# Mutations in a minibinder against phage T4 gp53

Our target was baseplate wedge protein gp53 from Enterobacteria phage T4.

Target sequence: MLFTFFDPIEYAAKTVNKNAPTIPMTDIFRNYKDYFKRALAGYRLRTYYIKGSPRPEELANAIYGNPQLYWVLLMCNDNYDPYYGWITSQEAAYQASIQKYKNVGGDQIVYHVNENGEKFYNLISYDDNPYVWYDKGDKARKYPQYEGALAAVDTYEAAVLENEKLRQIKIIAKSDINSFMNDLIRIMEKSYGNDK

Starting binder: MSPELQKEYLQFNYRLFLQAMFFSIYILRMQKSGKLNEEQAQEEMKDFTEYQYEEMRKFFEYLRREQ

The two are predicted to dock like this:
């Protein structure tokens, strides 16, 4: 059964700009994303390392004292997928990967990694020389691709490691947030040629 | 996920972001005009956040069935 939640919807953003035209929602979103980036250009973003696995609104409350600003955190990072693109607990990431791969063979090796964290894909080694790695298609073992120790990373471990990369984000400093919001609103209110 | 479902997911996310942006601006204007105090504004935004989480839950249940 298909839901119709997401038929192309034309919007008129009259709340923000009285002269806003009625246009497709994806065009509206692209415009406001551009307005956000234009406002953001006047501000220096700070690197922030998320502690634990707070929801976006919990983090906005912790940083700004205002959970209403969660979408600002997401948009600062070009994050338009707050469910899949936001930090979760390691256990939740692991459990999500189990559910995702249960119907496609489950746990398997996704890549190998060296001591420097460099990833290598589609490689195999053999017992007679286990530190020489070949592409799995190189049955004749003619074209070594890597020499050294590599550690296997499976689908579930890879999912947990990818989740941990979401811990580092960029934020607008608390001291800048009110000025940023006023600038953004000003840009949005002047859009669509309301002077003419 | 099929290309059609990917488009639906993208439009769903755009809808949520536009809703959040427009509602935040509405609440700020209501506070500046004195029609809402700080506690009232925080309660409205809590209710809005809970609404968006329920919409996300419904949509991800739909996605699970369609995959």
């Amino acid at each position: 059964m298909l839901f119709t939640f997401f038929d192309p919807i034309e919007y008129a953003a009259k709340t923000v700009n009285k002269n806003a035209p009625t246009i497709p929602m994806t065009d509206i979103f692209r415009n406001y994303k551009d307005y956000f980036k234009r406002a953001l250009a006047g501000y220096r973003l700070r690197t922030y390392y998320i502690k634990g696995s707070p929801r976006p609104e919990e983090l906005a409350n912790a940083i700004y004292g205002n959970p209403q600003l969660y979408w600002v955190l997401l948009m600062c990072n070009d994050n338009y997928d707050p469910y899949y693109g936001w930090i979760t607990s390691q256990e939740a990431a692991y459990q999500a990967s189990i559910q995702k791969y249960k119907n496609v063979g489950g746990d398997q090796i996704v890549y190998h990694v060296n001591e420097n964290g460099e990833k290598f894909y589609n490689l195999i080694s053999y017992d007679d020389n286990p530190y020489v790695w070949y592409d799995k298609g190189d049955k004749a073992r003619k074209y070594p691709q890597y020499e050294g120790a590599l550690a296997a990373v499976d689908t579930y471990e890879a999912a947990v490691l990818e989740n941990e990369k979401l811990r580092q984000i960029k934020i607008i400093a608390k001291s800048d947030i009110n000025s940023f919001m006023n600038d953004l609103i000003r840009i949005m209110e002047k859009s669509y040629g309301n002077d003419k | 996920m099929s290309p059609e479902l990917q488009k639906e997911y993208l439009q769903f996310n755009y809808r949520l972001f536009l809703q959040a942006m427009f509602f935040s601006i509405y609440i700020l204007r209501m506070q500046k005009s004195g029609k809402l105090n700080e506690e009232q504004a925080q309660e409205e935004m809590k209710d809005f956040t809970e609404y968006q989480y329920e919409e996300m839950r419904k949509f991800f249940e739909y996605l699970r069935r369609e995959q």

Every structure and every effect on binding here was predicted by computation, not measured.

1. We begin with Phe12Lys and Phe22Tyr in the binder's first helix, which came out behind the start in the prediction. Both made hydrophobic positions more polar, but neither design could be placed reliably on the target, so contacts offered no explanation.

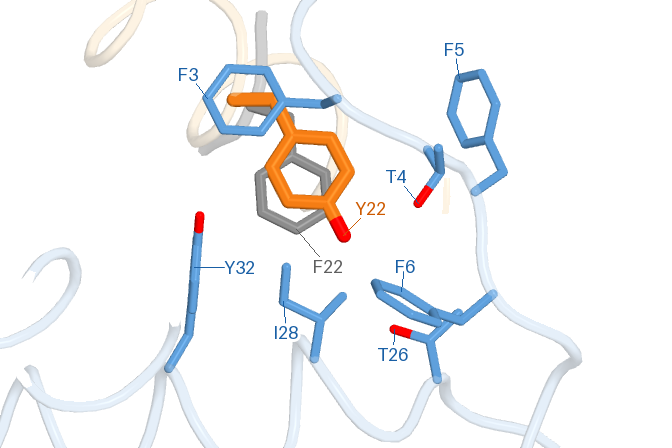
Phe22Tyr near target Phe5, Phe6 and Tyr32, with the old side chain gray, the new one orange and target residues blue. In every panel, a dashed line is a polar contact in that particular model; only those that persist from model to model count as bonds in the text.

2. Glu8Met, Gln11Val, Phe17Tyr and Leu18Tyr were together predicted to be neutral. The first helix gained two hydrophobic side chains and two hydroxyls, yet its placement remained uncertain. The start was still the best design so far.

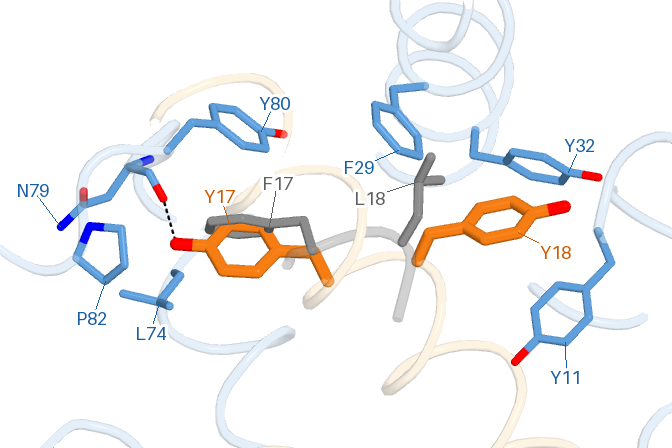
Phe17Tyr and Leu18Tyr with target Phe29, Tyr32, Leu74 and Tyr80.

3. Gln11Asp, Leu16Met, Lys32Gln and Gln52Arg gave a better predicted binder, and all four were carried forward. Now we could see a defined interface. Arg52, on the second helix, lay against target Tyr70 and hydrogen-bonded to it, while Gln32 hydrogen-bonded to target Asn182. Asp11 and Met16 only grazed the target. Those bonds may have helped position the helices, but no mutation was tested alone.

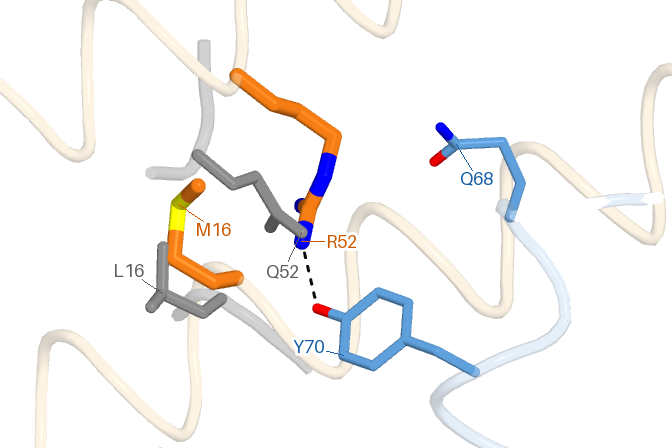
Gln52Arg and Leu16Met with target Gln68 and Tyr70.

4. Asn13Lys, Arg15Met, Ser24Val and Phe60Leu left the prediction about level with the best design so far. Val24 still touched target Gln68 and Trp71 but lacked serine's hydrogen bonds, Leu60 lost the contact with target Tyr83, and Lys13 approached the like-charged target Arg55. The binder shifted, and Met15 found a hydrophobic patch around target Phe5 and Phe29, perhaps compensating.

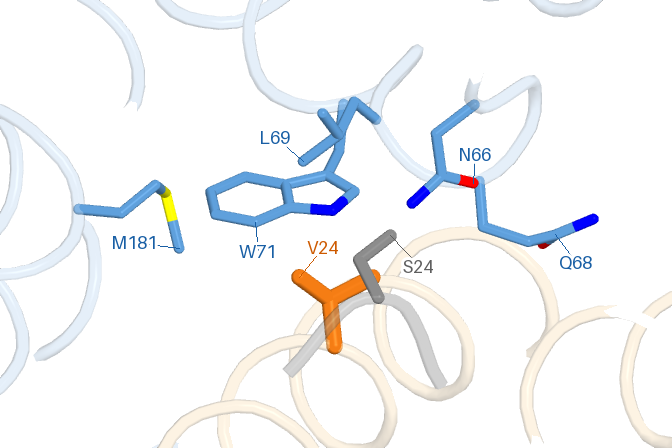
Ser24Val with target Gln68, Leu69 and Trp71.

5. Pairing Asn13Lys with Leu28Phe was also predicted to be neutral. Both original residues had only brushed the target. Lys13 now formed a salt bridge with target Asp81, and the larger Phe28 rested on the target helix around Met181 and Ile185. Binder Tyr9 and Ala20 lost packing, however, which may have cancelled the gains.

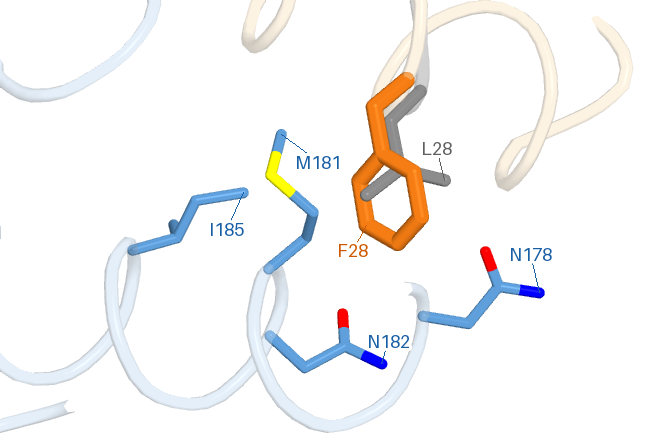
Leu28Phe with target Asn178, Met181, Asn182 and Ile185.

6. Ser24Asp with Lys46Glu made little predicted difference. Aspartate kept a hydrogen bond to target Trp71 but lost the one to the backbone of target Gln68, consistent with its accepting hydrogen bonds where serine can also donate. Binder position 46 made no lasting contact with either charge.

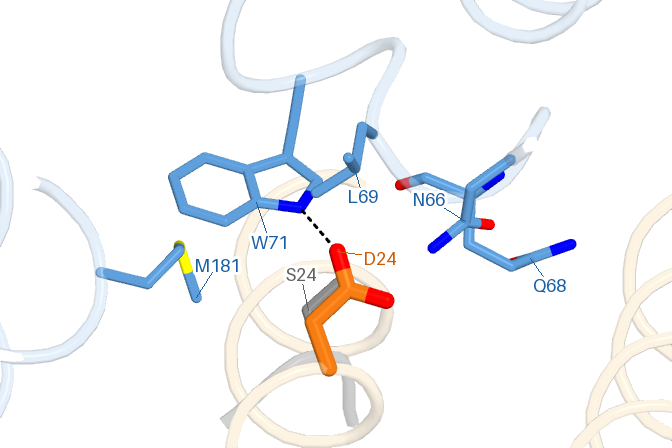
Ser24Asp with target Gln68 and Trp71.

7. Asn13Tyr and Arg52Gln were predicted to be strongly deleterious. The binder no longer had a reliable placement. It may have missed arginine's hold on target Tyr70, or lacked room for tyrosine beside the target's Tyr80 to Tyr83 loop; this pair could not tell us which.

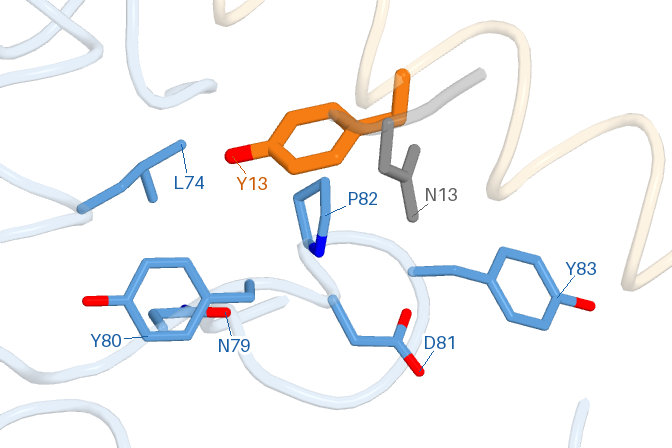
Asn13Tyr with target Tyr80, Asp81, Pro82 and Tyr83.

8. With Tyr9Met and Tyr51Phe, we had a poorer predicted binder. Tyr9 had hydrogen-bonded to target Asp81 and leaned on target Tyr84, while Tyr51 had touched target Pro8. Methionine offered neither hydroxyl nor ring, a plausible cost, although the new complex was too uncertain to inspect.

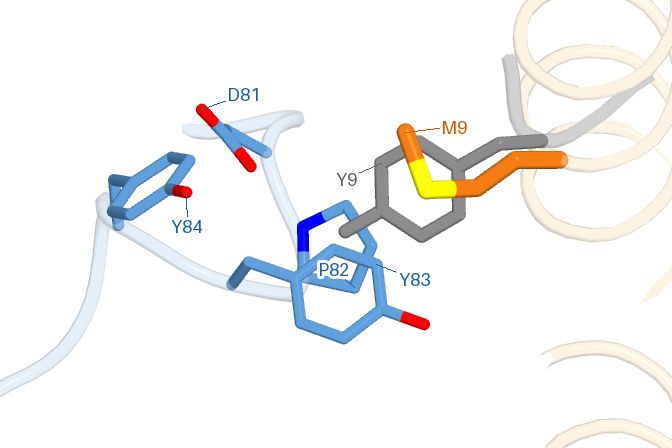
Tyr9Met with target Asp81, Tyr83 and Tyr84.

9. Met45Ile and Asp47Lys, on the second helix, came out far ahead in the prediction and joined the best design so far. Where methionine had skimmed target Asn66, the branched isoleucine nestled against both Asn66 and Pro67. Binder Gln42, Thr49 and Arg52 also gained contacts along that target loop, suggesting a closer overall fit. Lys47 had no stable partner, though an indirect contribution remained possible.

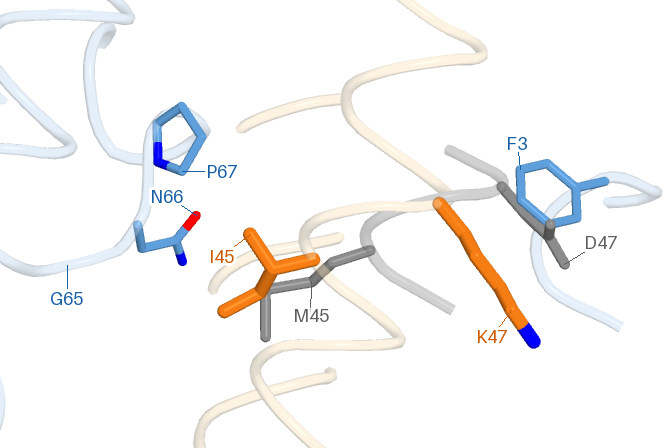
Met45Ile and Asp47Lys with target Gly65, Asn66 and Pro67.

10. The predicted effect of Tyr9Trp and Met16Phe was neutral. Tryptophan, another aromatic hydrogen-bond donor, preserved the bond to target Asp81 and the packing against target Tyr83, though not Tyr84. Binder residue 16 bonded to target Tyr70 through its own backbone, which either side chain allowed.

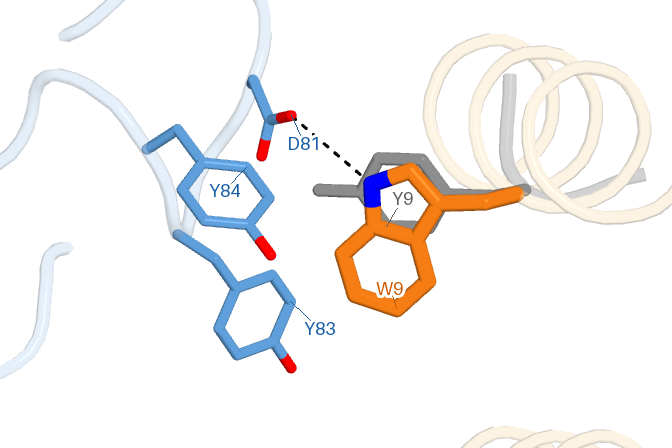
Tyr9Trp with target Asp81, Tyr83 and Tyr84.

11. Met56Glu alone was predicted to be beneficial and was kept. Methionine had made only glancing contact from the second helix. Glutamate formed a salt bridge with target Arg55 and both hydrogen-bonded to and lay against target Tyr83. These gains apparently outweighed repulsion from the nearby target Glu57.

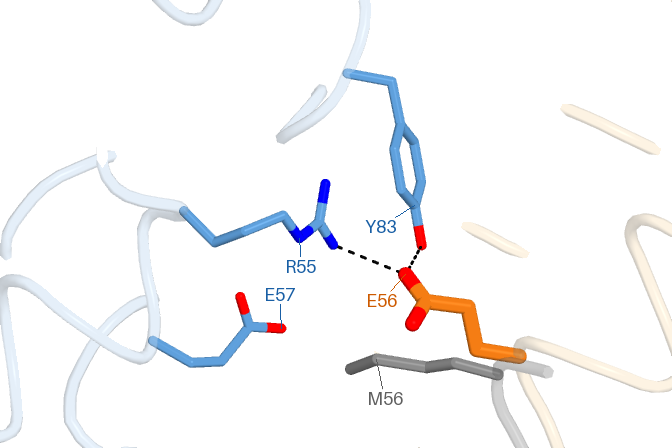
Met56Glu with target Arg55, Glu57 and Tyr83.

12. Phe17Ile and Tyr53Arg edged slightly ahead in the prediction and were carried forward. Ile17 stayed among target Phe29, Leu74, Met75 and Tyr80 but no longer reached Trp71. Binder Asn13 and Ala20 gained hydrogen bonds, so the smaller side chain may have let the first helix settle. Arg53 had no regular contact, where tyrosine had grazed target Glu57.

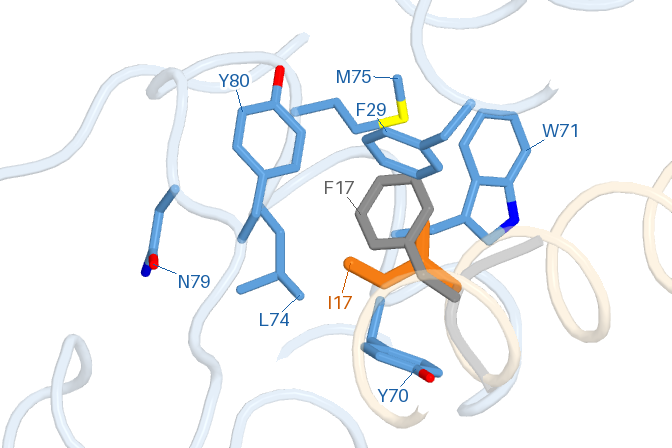
Phe17Ile with target Phe29, Trp71, Leu74, Met75 and Tyr80.

13. Tyr14Phe, Arg15His, Ala20Ser and Glu44Leu came out about even in the prediction. Phe14 retained tyrosine's packing partners, while His15 lay against target Asp7 and Tyr11 instead of Met25. Ser20 traded alanine's contacts with target Trp71 for hydrogen bonds to target Gln68, and binder position 44 stayed unengaged.

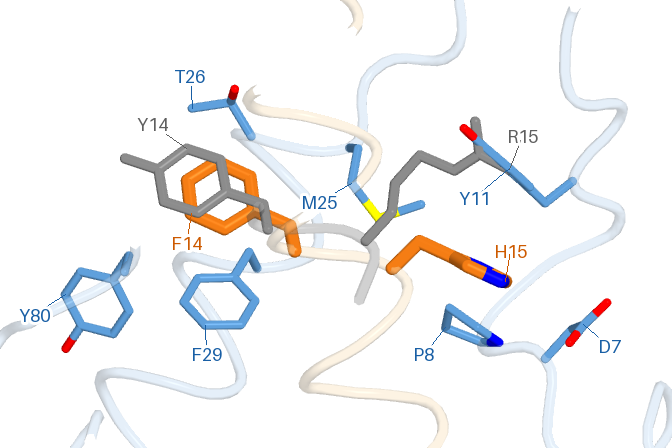
Tyr14Phe and Arg15His with target Asp7, Tyr11, Met25, Phe29 and Tyr80.

14. Gln19Leu, Phe22Met, Tyr26Phe and Glu44Tyr were predicted to be neutral as a group. The first three picked up contacts around target Ala12, and Tyr44 reached target Phe5 and Pro8. Binder Arg52, though, lost its hydrogen bond to target Tyr70, possibly offsetting the new hydrophobic packing.

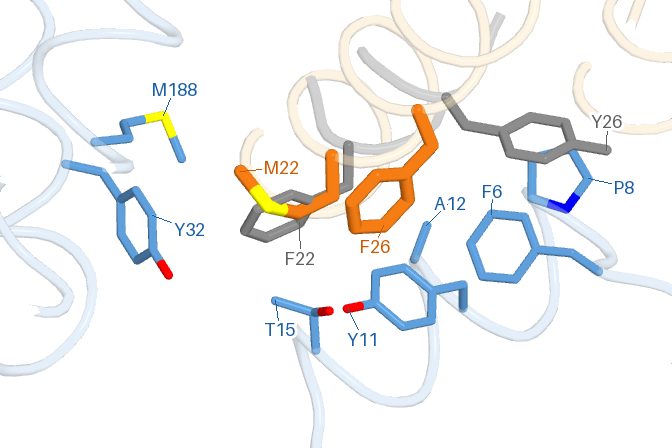
Phe22Met and Tyr26Phe with target Tyr11, Ala12, Tyr32 and Met188.

15. Phe22Val, Ser24Phe, Leu28Tyr and Glu56Tyr fell behind in the prediction. Val22 no longer reached target Met188, Phe24 gave up the hydrogen bonds to target Gln68 and Trp71, and Tyr56 lost the one to target Tyr83. The binder also shifted. Aromatic packing seemed a poor substitute for those bonds, but we could not single out one mutation.

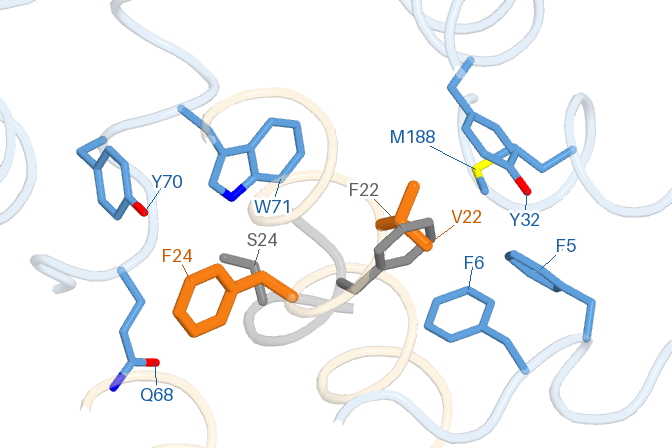
Phe22Val and Ser24Phe with target Tyr32, Gln68, Trp71 and Met188.

16. Met21Asn, on its own, was predicted to be deleterious. From the first helix, methionine had spanned target Tyr32, Trp71 and Met75, whereas asparagine reached only Trp71. A short polar amide probably left this hydrophobic pocket underfilled.

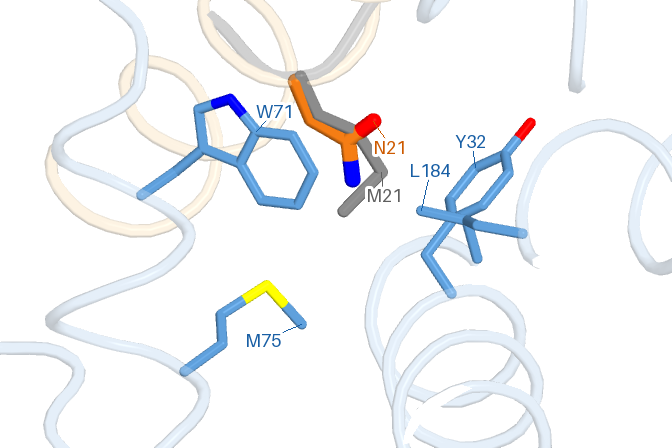
Met21Asn with target Tyr32, Trp71 and Met75.

17. Glu44Leu by itself scarcely changed the prediction. Glutamate had no consistent partner, and leucine merely brushed target Met1. Although contacts rearranged elsewhere, this second-helix position seemed to matter little, in keeping with variants 13 and 14.

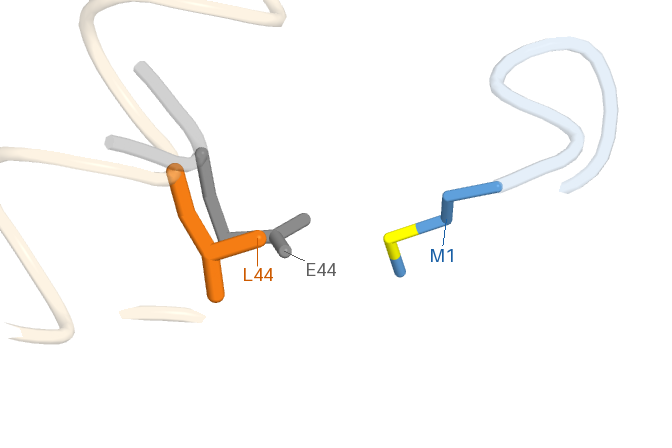
Glu44Leu with target Met1.

18. Gln6Glu, Tyr14Phe, Arg52Gln and Arg53Tyr produced a comparable predicted binder. Glu6 stayed off the interface, Phe14 packed as tyrosine had, and Tyr53 gained a hydrogen bond to target Glu57. Gln52 preserved arginine's bonds to target Gln68 and Tyr70. That pointed toward Asn13Tyr as the problem in variant 7, although the surrounding sequence differed.

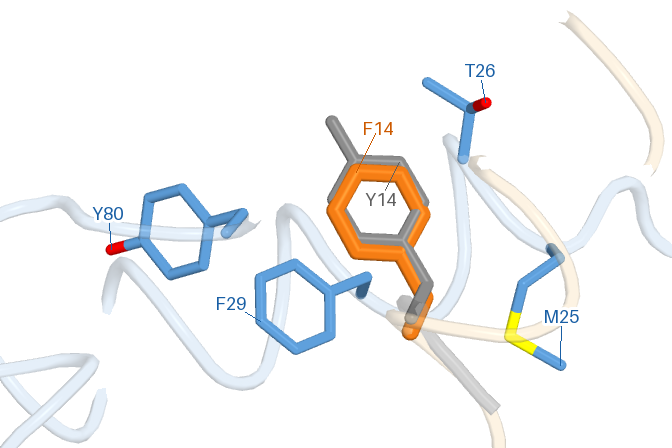
Tyr14Phe with target Met25, Phe29 and Tyr80.

The best design overall was variant 12, a far better predicted binder than the start, with a confidently modelled interface. It carried Gln11Asp, Leu16Met, Phe17Ile, Lys32Gln, Met45Ile, Asp47Lys, Gln52Arg, Tyr53Arg and Met56Glu.

Its sequence: MSPELQKEYLDFNYRMILQAMFFSIYILRMQQSGKLNEEQAQEEIKKFTEYRREEERKFFEYLRREQ

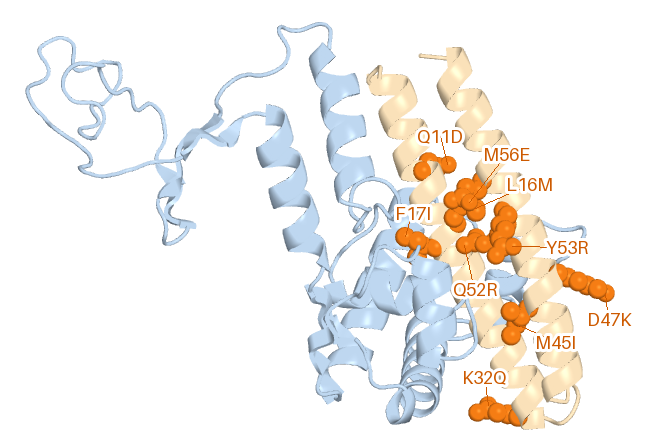
The whole final complex, with the target pale blue, the binder pale orange and side chains that differ from the start as orange spheres.

So what did this target want? At the center, the predictions favored hydrophobic side chains on the binder's first helix: an aromatic ring at 14, isoleucine at 17 and methionine at 21. Together these covered target Phe29, Tyr32, Trp71, Leu74, Met75 and Tyr80. Alongside them, the favored designs kept an aromatic hydrogen-bond donor at 9 for target Asp81, serine at 24 for target Gln68 and Trp71, and glutamine at 32 for target Asn182. Valine and aspartate were also tolerated at 24 in combination with other mutations.

On the second helix, the predictions favored isoleucine at 45 against target Asn66 and Pro67, tested only together with Lys47. They also favored a hydrogen-bonding side chain at 52 for target Gln68 and Tyr70, and glutamate at 56 beside target Tyr83.

The clearest thing to avoid was a short polar residue at binder position 21. Less certainly, because other mutations came along, the predictions disfavored bulky rings at 13 or 24 and loss of the ring at 9. Extra hydrophobic contact at the edge, as at 44, brought no predicted gain.